# Mutations in a minibinder against dihydroneopterin aldolase

The target is a bacterial dihydroneopterin aldolase.

Target sequence: MRSEANKTFVTVRDFILPARIGIYESEHLAPQRICVSISMELDNFKVSHDRIEDTVSYEGIVMEIRRLADVHHELVETLAEHLAQYCLNDVRVSCVEVAIEKLDIFIEGIVGARVIRTASDLTV

Starting binder: DEKEEVARIYIELFEEIEEEARRRAVAAGGSGDPYSNREGREFAREQHRPLFLIFRRLIELLQ

Structure prediction before any mutation:
């Protein structure tokens, strides 16, 4: 069986928005820009009818990114975890990778976190 | 208090940067999204980071 040959991914790449994120006092007082990237591996995806219900809706995911960005999180890891759990609620999603970067907190570079979760990660 | 006033000013400037980035993106042929092309993205990058760093420093100084 050649599992690597027939994988389908649905992605949100480089989605930039203001977010309430971080442990610093300044971060508690005002939003900062973050960059969100999500890659969802679909389990046994088949293109049969070219219909929206045949795939995972990226519109719903973008709306959830906006909602969670308005809720203060201390750690980028926690925000990434919440987004990963949301994506895995669709039974067609077998694995998700979420990357979140703070764009403006350091002059020298970009910092952030990346989480990878599978449907089996939801079990005890 | 002074920290909240500084935060309000920062938020206003943040929104002005986003609006100007949008105008530049549209002028260069993009959509109404400030990140739709290189012009908007580069302007936003150049302005947001120093603004946030100054804001962070001001909050630290105000104790």
């Amino acid at each position: 069986m050649r599992s690597e040959a027939n994988k389908t991914f649905v992605t949100v790449r480089d989605f930039i928005l203001p977010a309430r994120i971080g442990i610093y006092e300044s971060e508690h007082l005002a939003p900062q820009r973050i960059c969100v990237s999500i890659s969802m591996e679909l389990d046994n995806f088949k293109v049969s009818h070219d219909r929206i219900e045949d795939t995972v809706s990226y519109e719903g995911i973008v709306m959830e990114i906006r909602r969670l960005a308005d809720v203060h999180h201390e750690l980028v890891e926690t925000l990434a975890e919440h987004l990963a759990q949301y994506c895995l609620n669709d039974v067609r999603v077998s694995c998700v990778e979420v990357a979140i970067e703070k764009l403006d907190i350091f002059i020298e570079g970009i910092v952030g976190a990346r989480v990878i979760r599978t449907a089996s990660d939801l079990t005890v | 208090d002074e920290k909240e006033e500084v935060a309000r000013i920062y938020i206003e400037l943040f929104e002005e940067i986003e609006e100007e980035a949008r105008r530049r993106a549209v002028a260069a042929g993009g959509s109404g999204d400030p990140y739709s092309n290189r012009e908007g993205r580069e302007f936003a990058r150049e302005q947001h980071r120093p603004l946030f760093l100054i804001f962070r420093r001001l909050i630290e100084l105000l104790q």

All structures and binding effects described here were computed, not measured.

## E2→L

The binder mutation E2→L left predicted affinity essentially unchanged. Neither glutamate nor leucine made steady contact with the target from this position at the start of helix 1. The starting binder remained the working design.

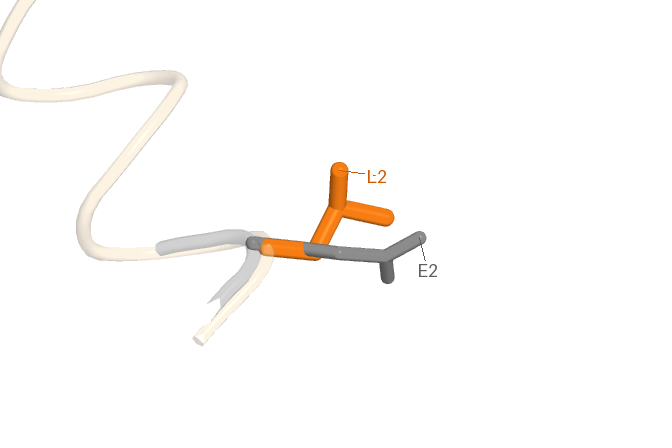
E2→L, with no target residue near enough to draw; close-ups show the old side chain in gray, the new one in orange and target residues in blue. Only one of the repeated predictions is pictured each time, with dashes for its possible hydrogen bonds; only those that persist from model to model count as bonds in the text.

## I11→R

I11→R was predicted to weaken binding and was dropped. In helix 1, isoleucine had rested against target A30 and P31. Arginine kept P31 and hydrogen-bonded to the backbone of target L29, but lost A30. This small nonpolar patch probably suits a compact hydrophobic side chain better than a long, charged one.

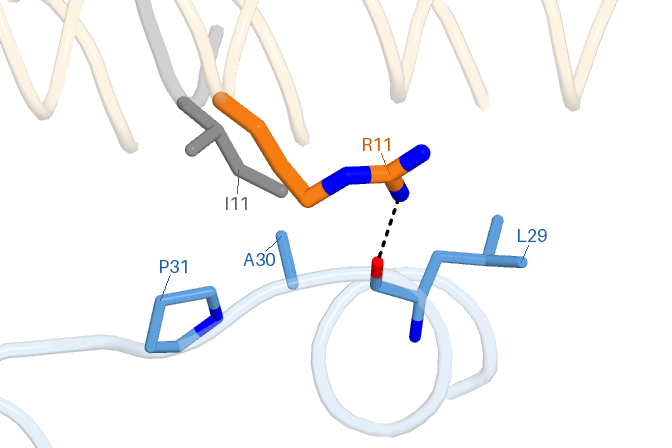
I11→R beside target L29, A30 and P31.

## I11→V/R56→N

The mutant I11→V/R56→N was expected to bind about as tightly as the working design and was not kept. The shorter valine only grazed target A30 and P31. In helix 2, N56 hydrogen-bonded to target S26, replacing arginine's packing against Y24 and S26 and its bond to the I105 backbone. Both positions seemed to tolerate shortening, although opposing effects could have cancelled.

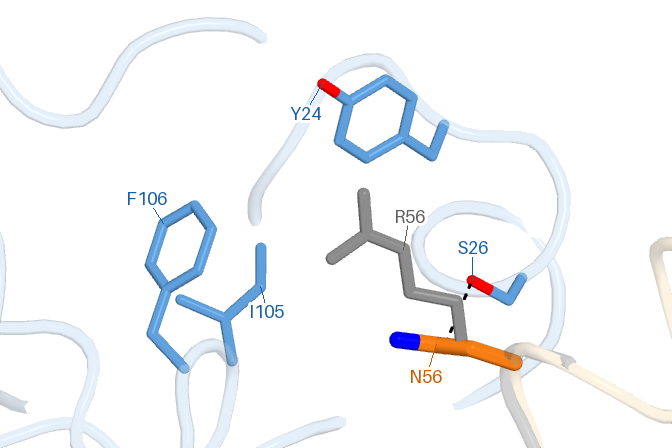
R56→N with target Y24, S26, I105 and F106.

## Y10→W/R49→I

Predicted affinity fell sharply with Y10→W/R49→I, and the pair was discarded. In helix 1, tryptophan lay against target A30 and P31 but lacked tyrosine's hydrogen bond to the P31 backbone. In helix 2, isoleucine still touched target D104 and I107 but lost arginine's bonds to the L103 and I107 backbones. Binder R56 also lost its bond to target I105. Trading polar contacts for packing may have been costly, but the two mutations' shares could not be separated.

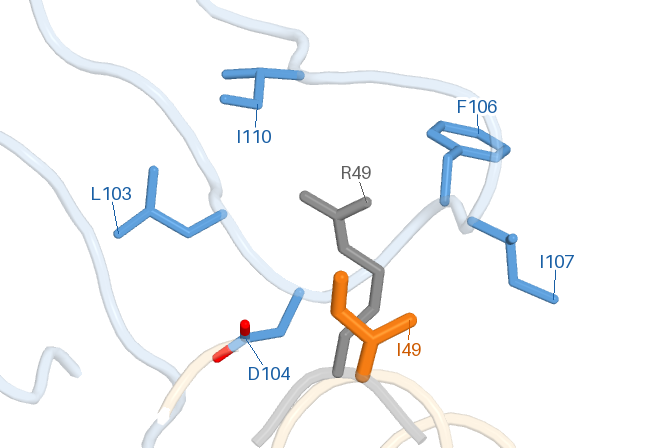
R49→I with target L103, D104, F106, I107 and I110.

## Y10→E/I59→L

Y10→E/I59→L was predicted to weaken binding greatly and was not adopted. Y10 had engaged target A30 and P31, while I59, late in helix 2, had lain against target E25, S26 and L29. The mutant could not be placed reliably on the target, so its contacts offered no explanation. Replacing an aromatic ring with a charge was the more drastic change chemically, but leucine may also have contributed.

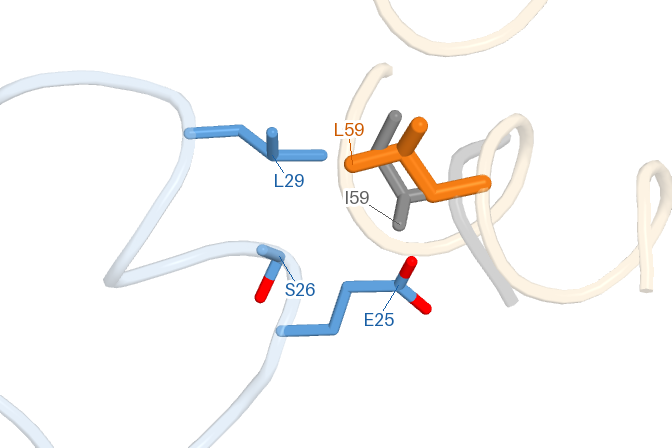
I59→L near target E25, S26 and L29.

## L53→Q/F55→Y

L53→Q/F55→Y, both in helix 2, was expected to enhance affinity, and this mutant became the working design. Leucine had made nonpolar contact with target I105 and I107, whereas glutamine hydrogen-bonded to the backbone of D104 and I105. Tyrosine preserved phenylalanine's packing against target S26 and A30 and added a bond to the S26 backbone. Binder R49 also gained contact with target F106. Giving exposed backbone groups polar partners plausibly helped, though neither mutation was tested alone.

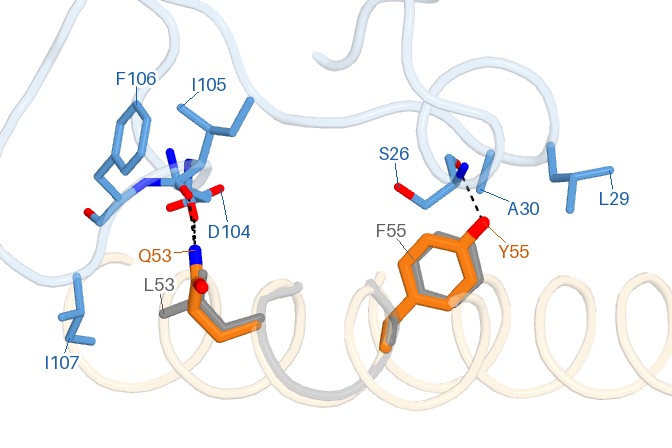
L53→Q/F55→Y with target S26, L29, A30 and D104 through I107.

## H48→Y/Y55→H

The mutant H48→Y/Y55→H was predicted to bind far more weakly, so the working design stood. In helix 2, Y48 leaned on target R33 as histidine had. H55 reproduced tyrosine's contacts with target S26 and A30, including the backbone bond. The contacts therefore did not explain the loss.

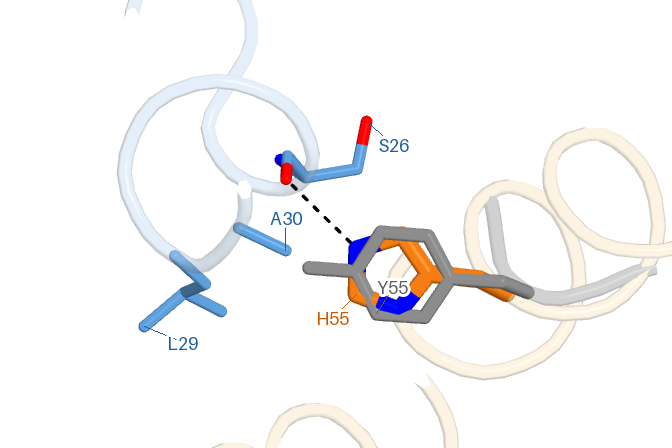
Y55→H beside target S26, L29 and A30.

## Y10→N/P50→A

Y10→N/P50→A was expected to reduce affinity and was set aside. Asparagine scarcely reached target A30 and lost the bond to P31. Binder R49 also lost contact with target F106, and binder R56 with target S26. Position 50 in helix 2 had no steady contact before or after, making the missing tyrosine the likelier cause, although replacing proline could have altered the helix.

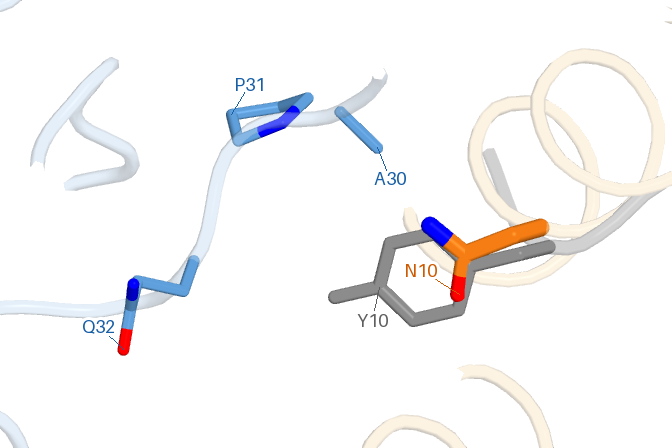
Y10→N with target A30, P31 and Q32.

## A7→L/Y35→P

Predicted affinity fell with A7→L/Y35→P, which was not carried forward. In helix 1, leucine extended alanine's contact with target L29 to A30, while binder I11 lost A30 and binder K3 no longer packed against target E25. In the binder's loop, Y35 had touched target I16 and hydrogen-bonded to R33, and proline did neither. Either crowding along helix 1 or the lost loop contacts could have been responsible.

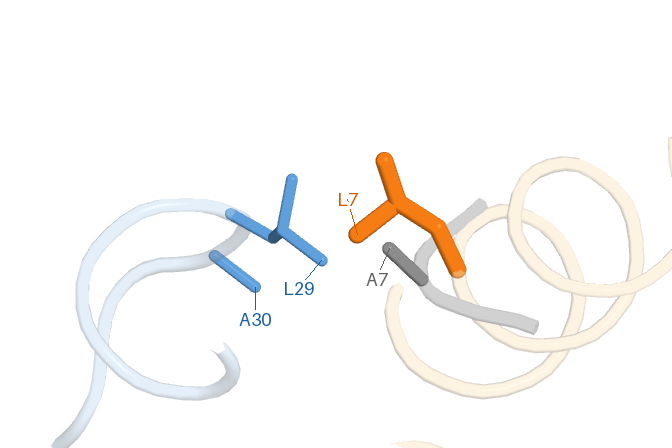
A7→L beside target L29 and A30.

## Y10→K/Y35→E

Y10→K/Y35→E was predicted to weaken binding severely and was discarded. Lysine retained the bond to the target P31 backbone but lost the packing against A30. Glutamate still touched target I16 but made no bond to R33, despite their opposite charges. Keeping the P31 bond was not enough here, suggesting that one or both aromatic rings mattered.

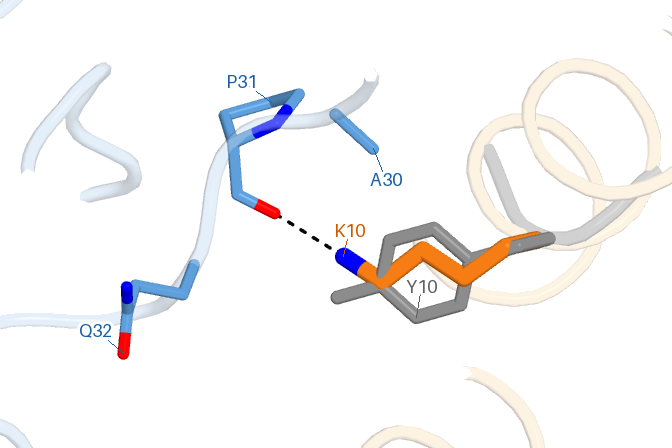
Y10→K with target A30, P31 and Q32.

## R45→D

R45→D was predicted to strengthen binding and joined L53→Q/F55→Y in the working design. In helix 2, arginine had only brushed target R33, another positive residue, whereas aspartate formed a salt bridge with it. Replacing a like charge with a compatible partner probably explained the gain. It came even though binder R41 and R49 now lay close to R33 and R49 lost its contacts with target F106 and I107. R41 also gained contact with target I16.

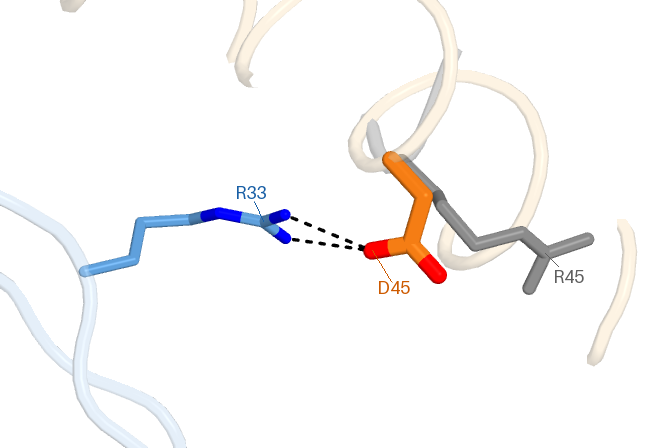
R45→D facing target R33.

## Q53→N/R56→Q

With Q53→N/R56→Q, predicted affinity held steady and the working design was retained. Asparagine kept the bond to the target D104 backbone, lost the one to I105 and touched I107. Q56 gave up arginine's contacts with target I105 and hydrogen-bonded to S26. The bonds to I105 thus appeared dispensable, perhaps offset by the new contacts, including binder R49's renewed packing against target F106 and I107.

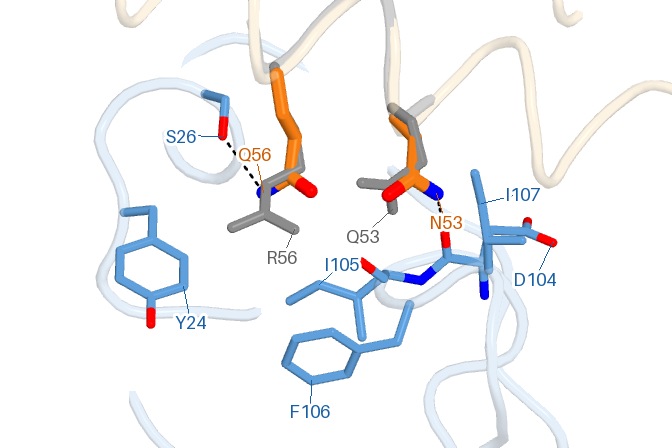
Q53→N/R56→Q with target Y24, S26 and D104 through I107.

## K3→F/Q53→M

K3→F/Q53→M was expected to have little effect on affinity and was not kept. Early in helix 1, phenylalanine exchanged lysine's salt bridge with target E25 for contact with L29. Methionine exchanged glutamine's backbone bonds for contact with target I107. Nonpolar packing may have compensated at both sites, which cautioned against crediting Q53 alone for the earlier gain.

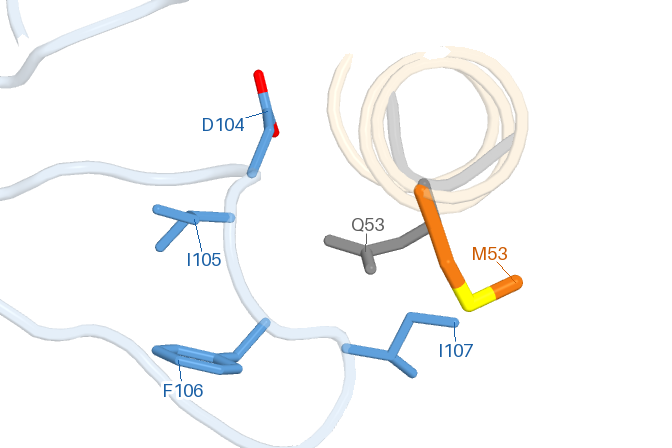
Q53→M with target D104, I105, F106 and I107.

## P50→H

Predicted binding was about the same with P50→H, so proline stayed. Both side chains only skimmed target I107, while neighboring binder R49 gained contact with I107 and lost its bond to the L103 backbone. Position 50 appeared peripheral, which supported blaming Y10→N for the earlier loss with Y10→N/P50→A.

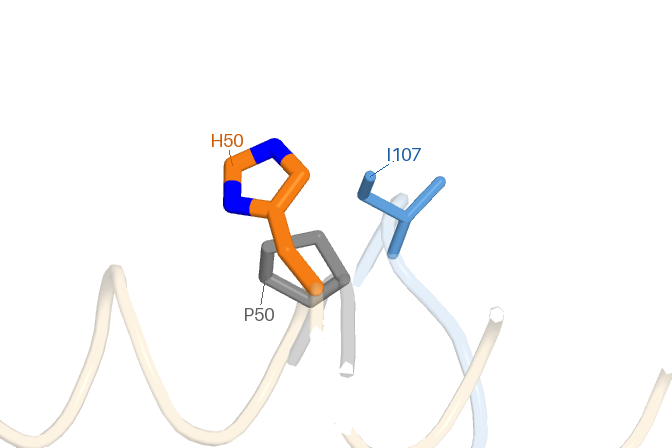
P50→H near target I107.

## R56→D

R56→D left predicted affinity largely unaltered and was not adopted. Aspartate lost arginine's packing and backbone bond at target I105, but stayed against S26 and hydrogen-bonded to it. Like asparagine and glutamine, it found a polar partner there. Tolerance of a charge reversal suggested that this position did not depend on positive charge.

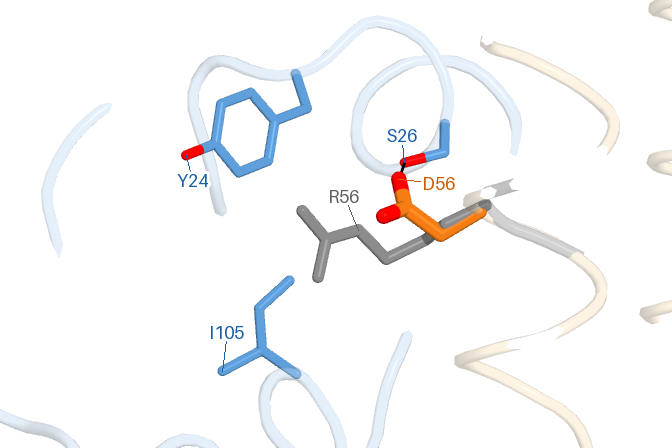
R56→D with target Y24, S26 and I105.

## D45→H

The D45→H mutant was predicted to bind about as well as the working design, which kept its aspartate. Histidine replaced the salt bridge to target R33 with a hydrogen bond. Binder R41 and R49 no longer crowded that arginine, and R49 regained target I107, while R41 lost target I16. The benefit of R45→D may therefore have come from replacing arginine with a polar partner for R33, without requiring a negative charge.

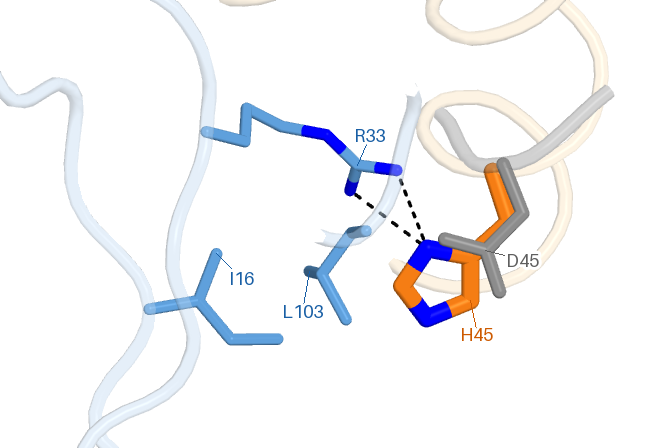
D45→H with target I16, R33 and L103.

## E15→D

E15→D made no appreciable difference to predicted affinity and was left out. Neither acidic side chain had steady target contact from this helix 1 position. Binder R49 again shifted, touching target I107 and leaving the vicinity of R33, which suggested that its exact placement was loosely defined.

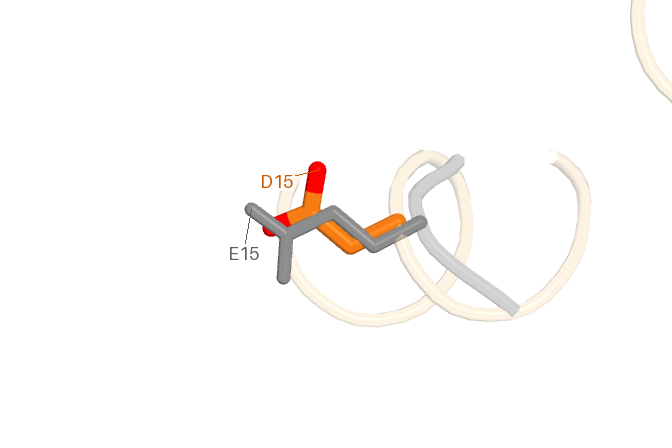
E15→D, with no target residue near enough to draw.

## A7→L/I11→L

A7→L/I11→L was expected neither to enhance nor to reduce affinity, and the working design stood. L7 touched target A30 instead of L29, while L11 kept P31 and gave up A30, so the patch remained covered. Binder K3 lost its packing against target E25. Tolerance of L7 here pointed toward Y35→P as the cause of the loss with A7→L/Y35→P, although the two backgrounds differed.

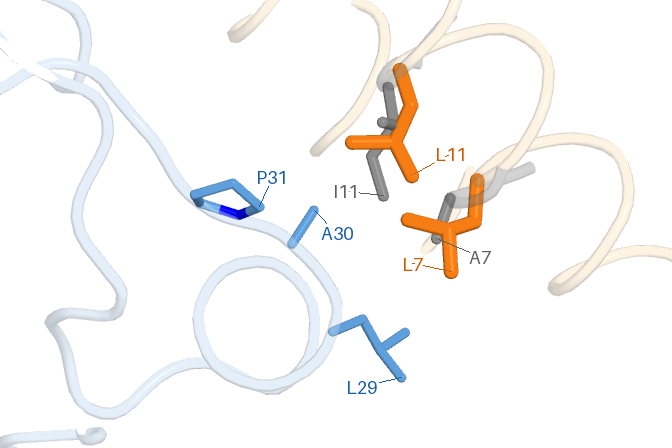
A7→L/I11→L beside target L29, A30 and P31.

## R49→K

Predicted affinity stayed level with R49→K, which was not taken forward. Arginine had touched target D104, bonded to the L103 backbone and sat near R33. Lysine avoided R33, lay along D104, F106 and I107, and bonded to the F106 backbone. Either long, positive side chain seemed able to find a backbone partner in this loop.

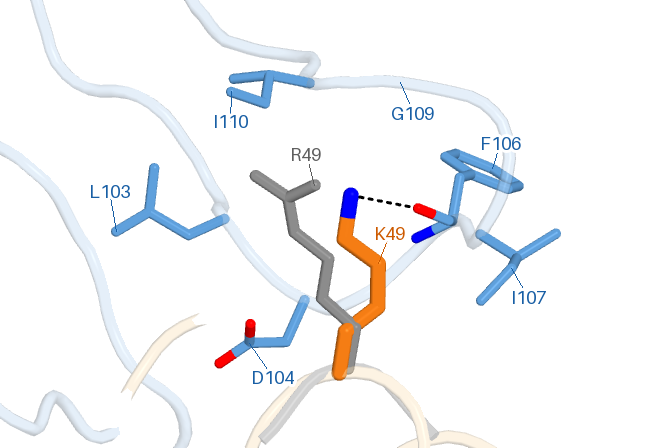
R49→K with target L103, D104, F106, I107, G109 and I110.

## The final design and what the predictions favor

The best design carried R45→D/L53→Q/F55→Y. It was predicted to bind much more tightly than the starting binder, with a confidently modelled interface.

Final binder: DEKEEVARIYIELFEEIEEEARRRAVAAGGSGDPYSNREGREFADEQHRPLFQIYRRLIELLQ

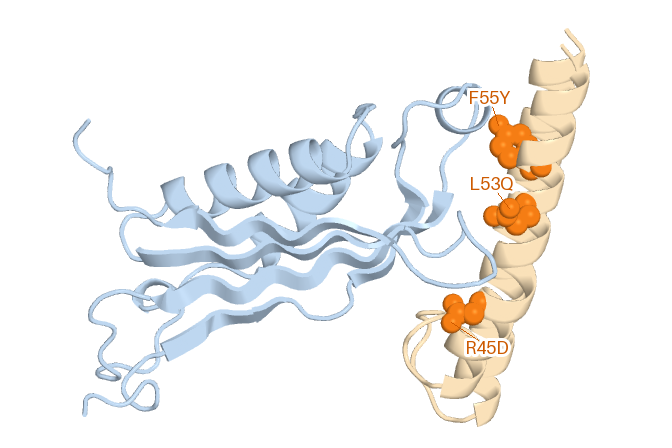
The final complex, with the target in pale blue, the binder in pale orange and side chains that differ from the start as orange spheres.

Along target S26 to P31, the predictions favor nonpolar coverage combined with backbone hydrogen bonds. Binder Y10 and Y55 supplied both. Every mutant replacing either tyrosine lost predicted affinity, though each carried a second mutation. Position 11 suited an aliphatic side chain, tolerating valine or leucine in paired mutants but not arginine alone.

Around target I16 and R33, the predictions favor aspartate or histidine over arginine at binder position 45, and support keeping Y35 and, less certainly, H48. At the target's L103 to I107 loop, they favor a long hydrogen-bond donor at binder position 49, either arginine or lysine. Position 53 accepted glutamine, asparagine or methionine, and position 56 accepted varied polar residues. Binder F14, against target P18 and R33, and F52, against Q32, D104 and I105, also carried the interface but were never varied. I59 was changed only alongside Y10, so its needs remain uncertain.

Mutations at binder positions 2, 15 and 50 offered no predicted gain. The changes to avoid are arginine at 11 or 45, removal of the interface tyrosines, and possibly a purely nonpolar residue at 49.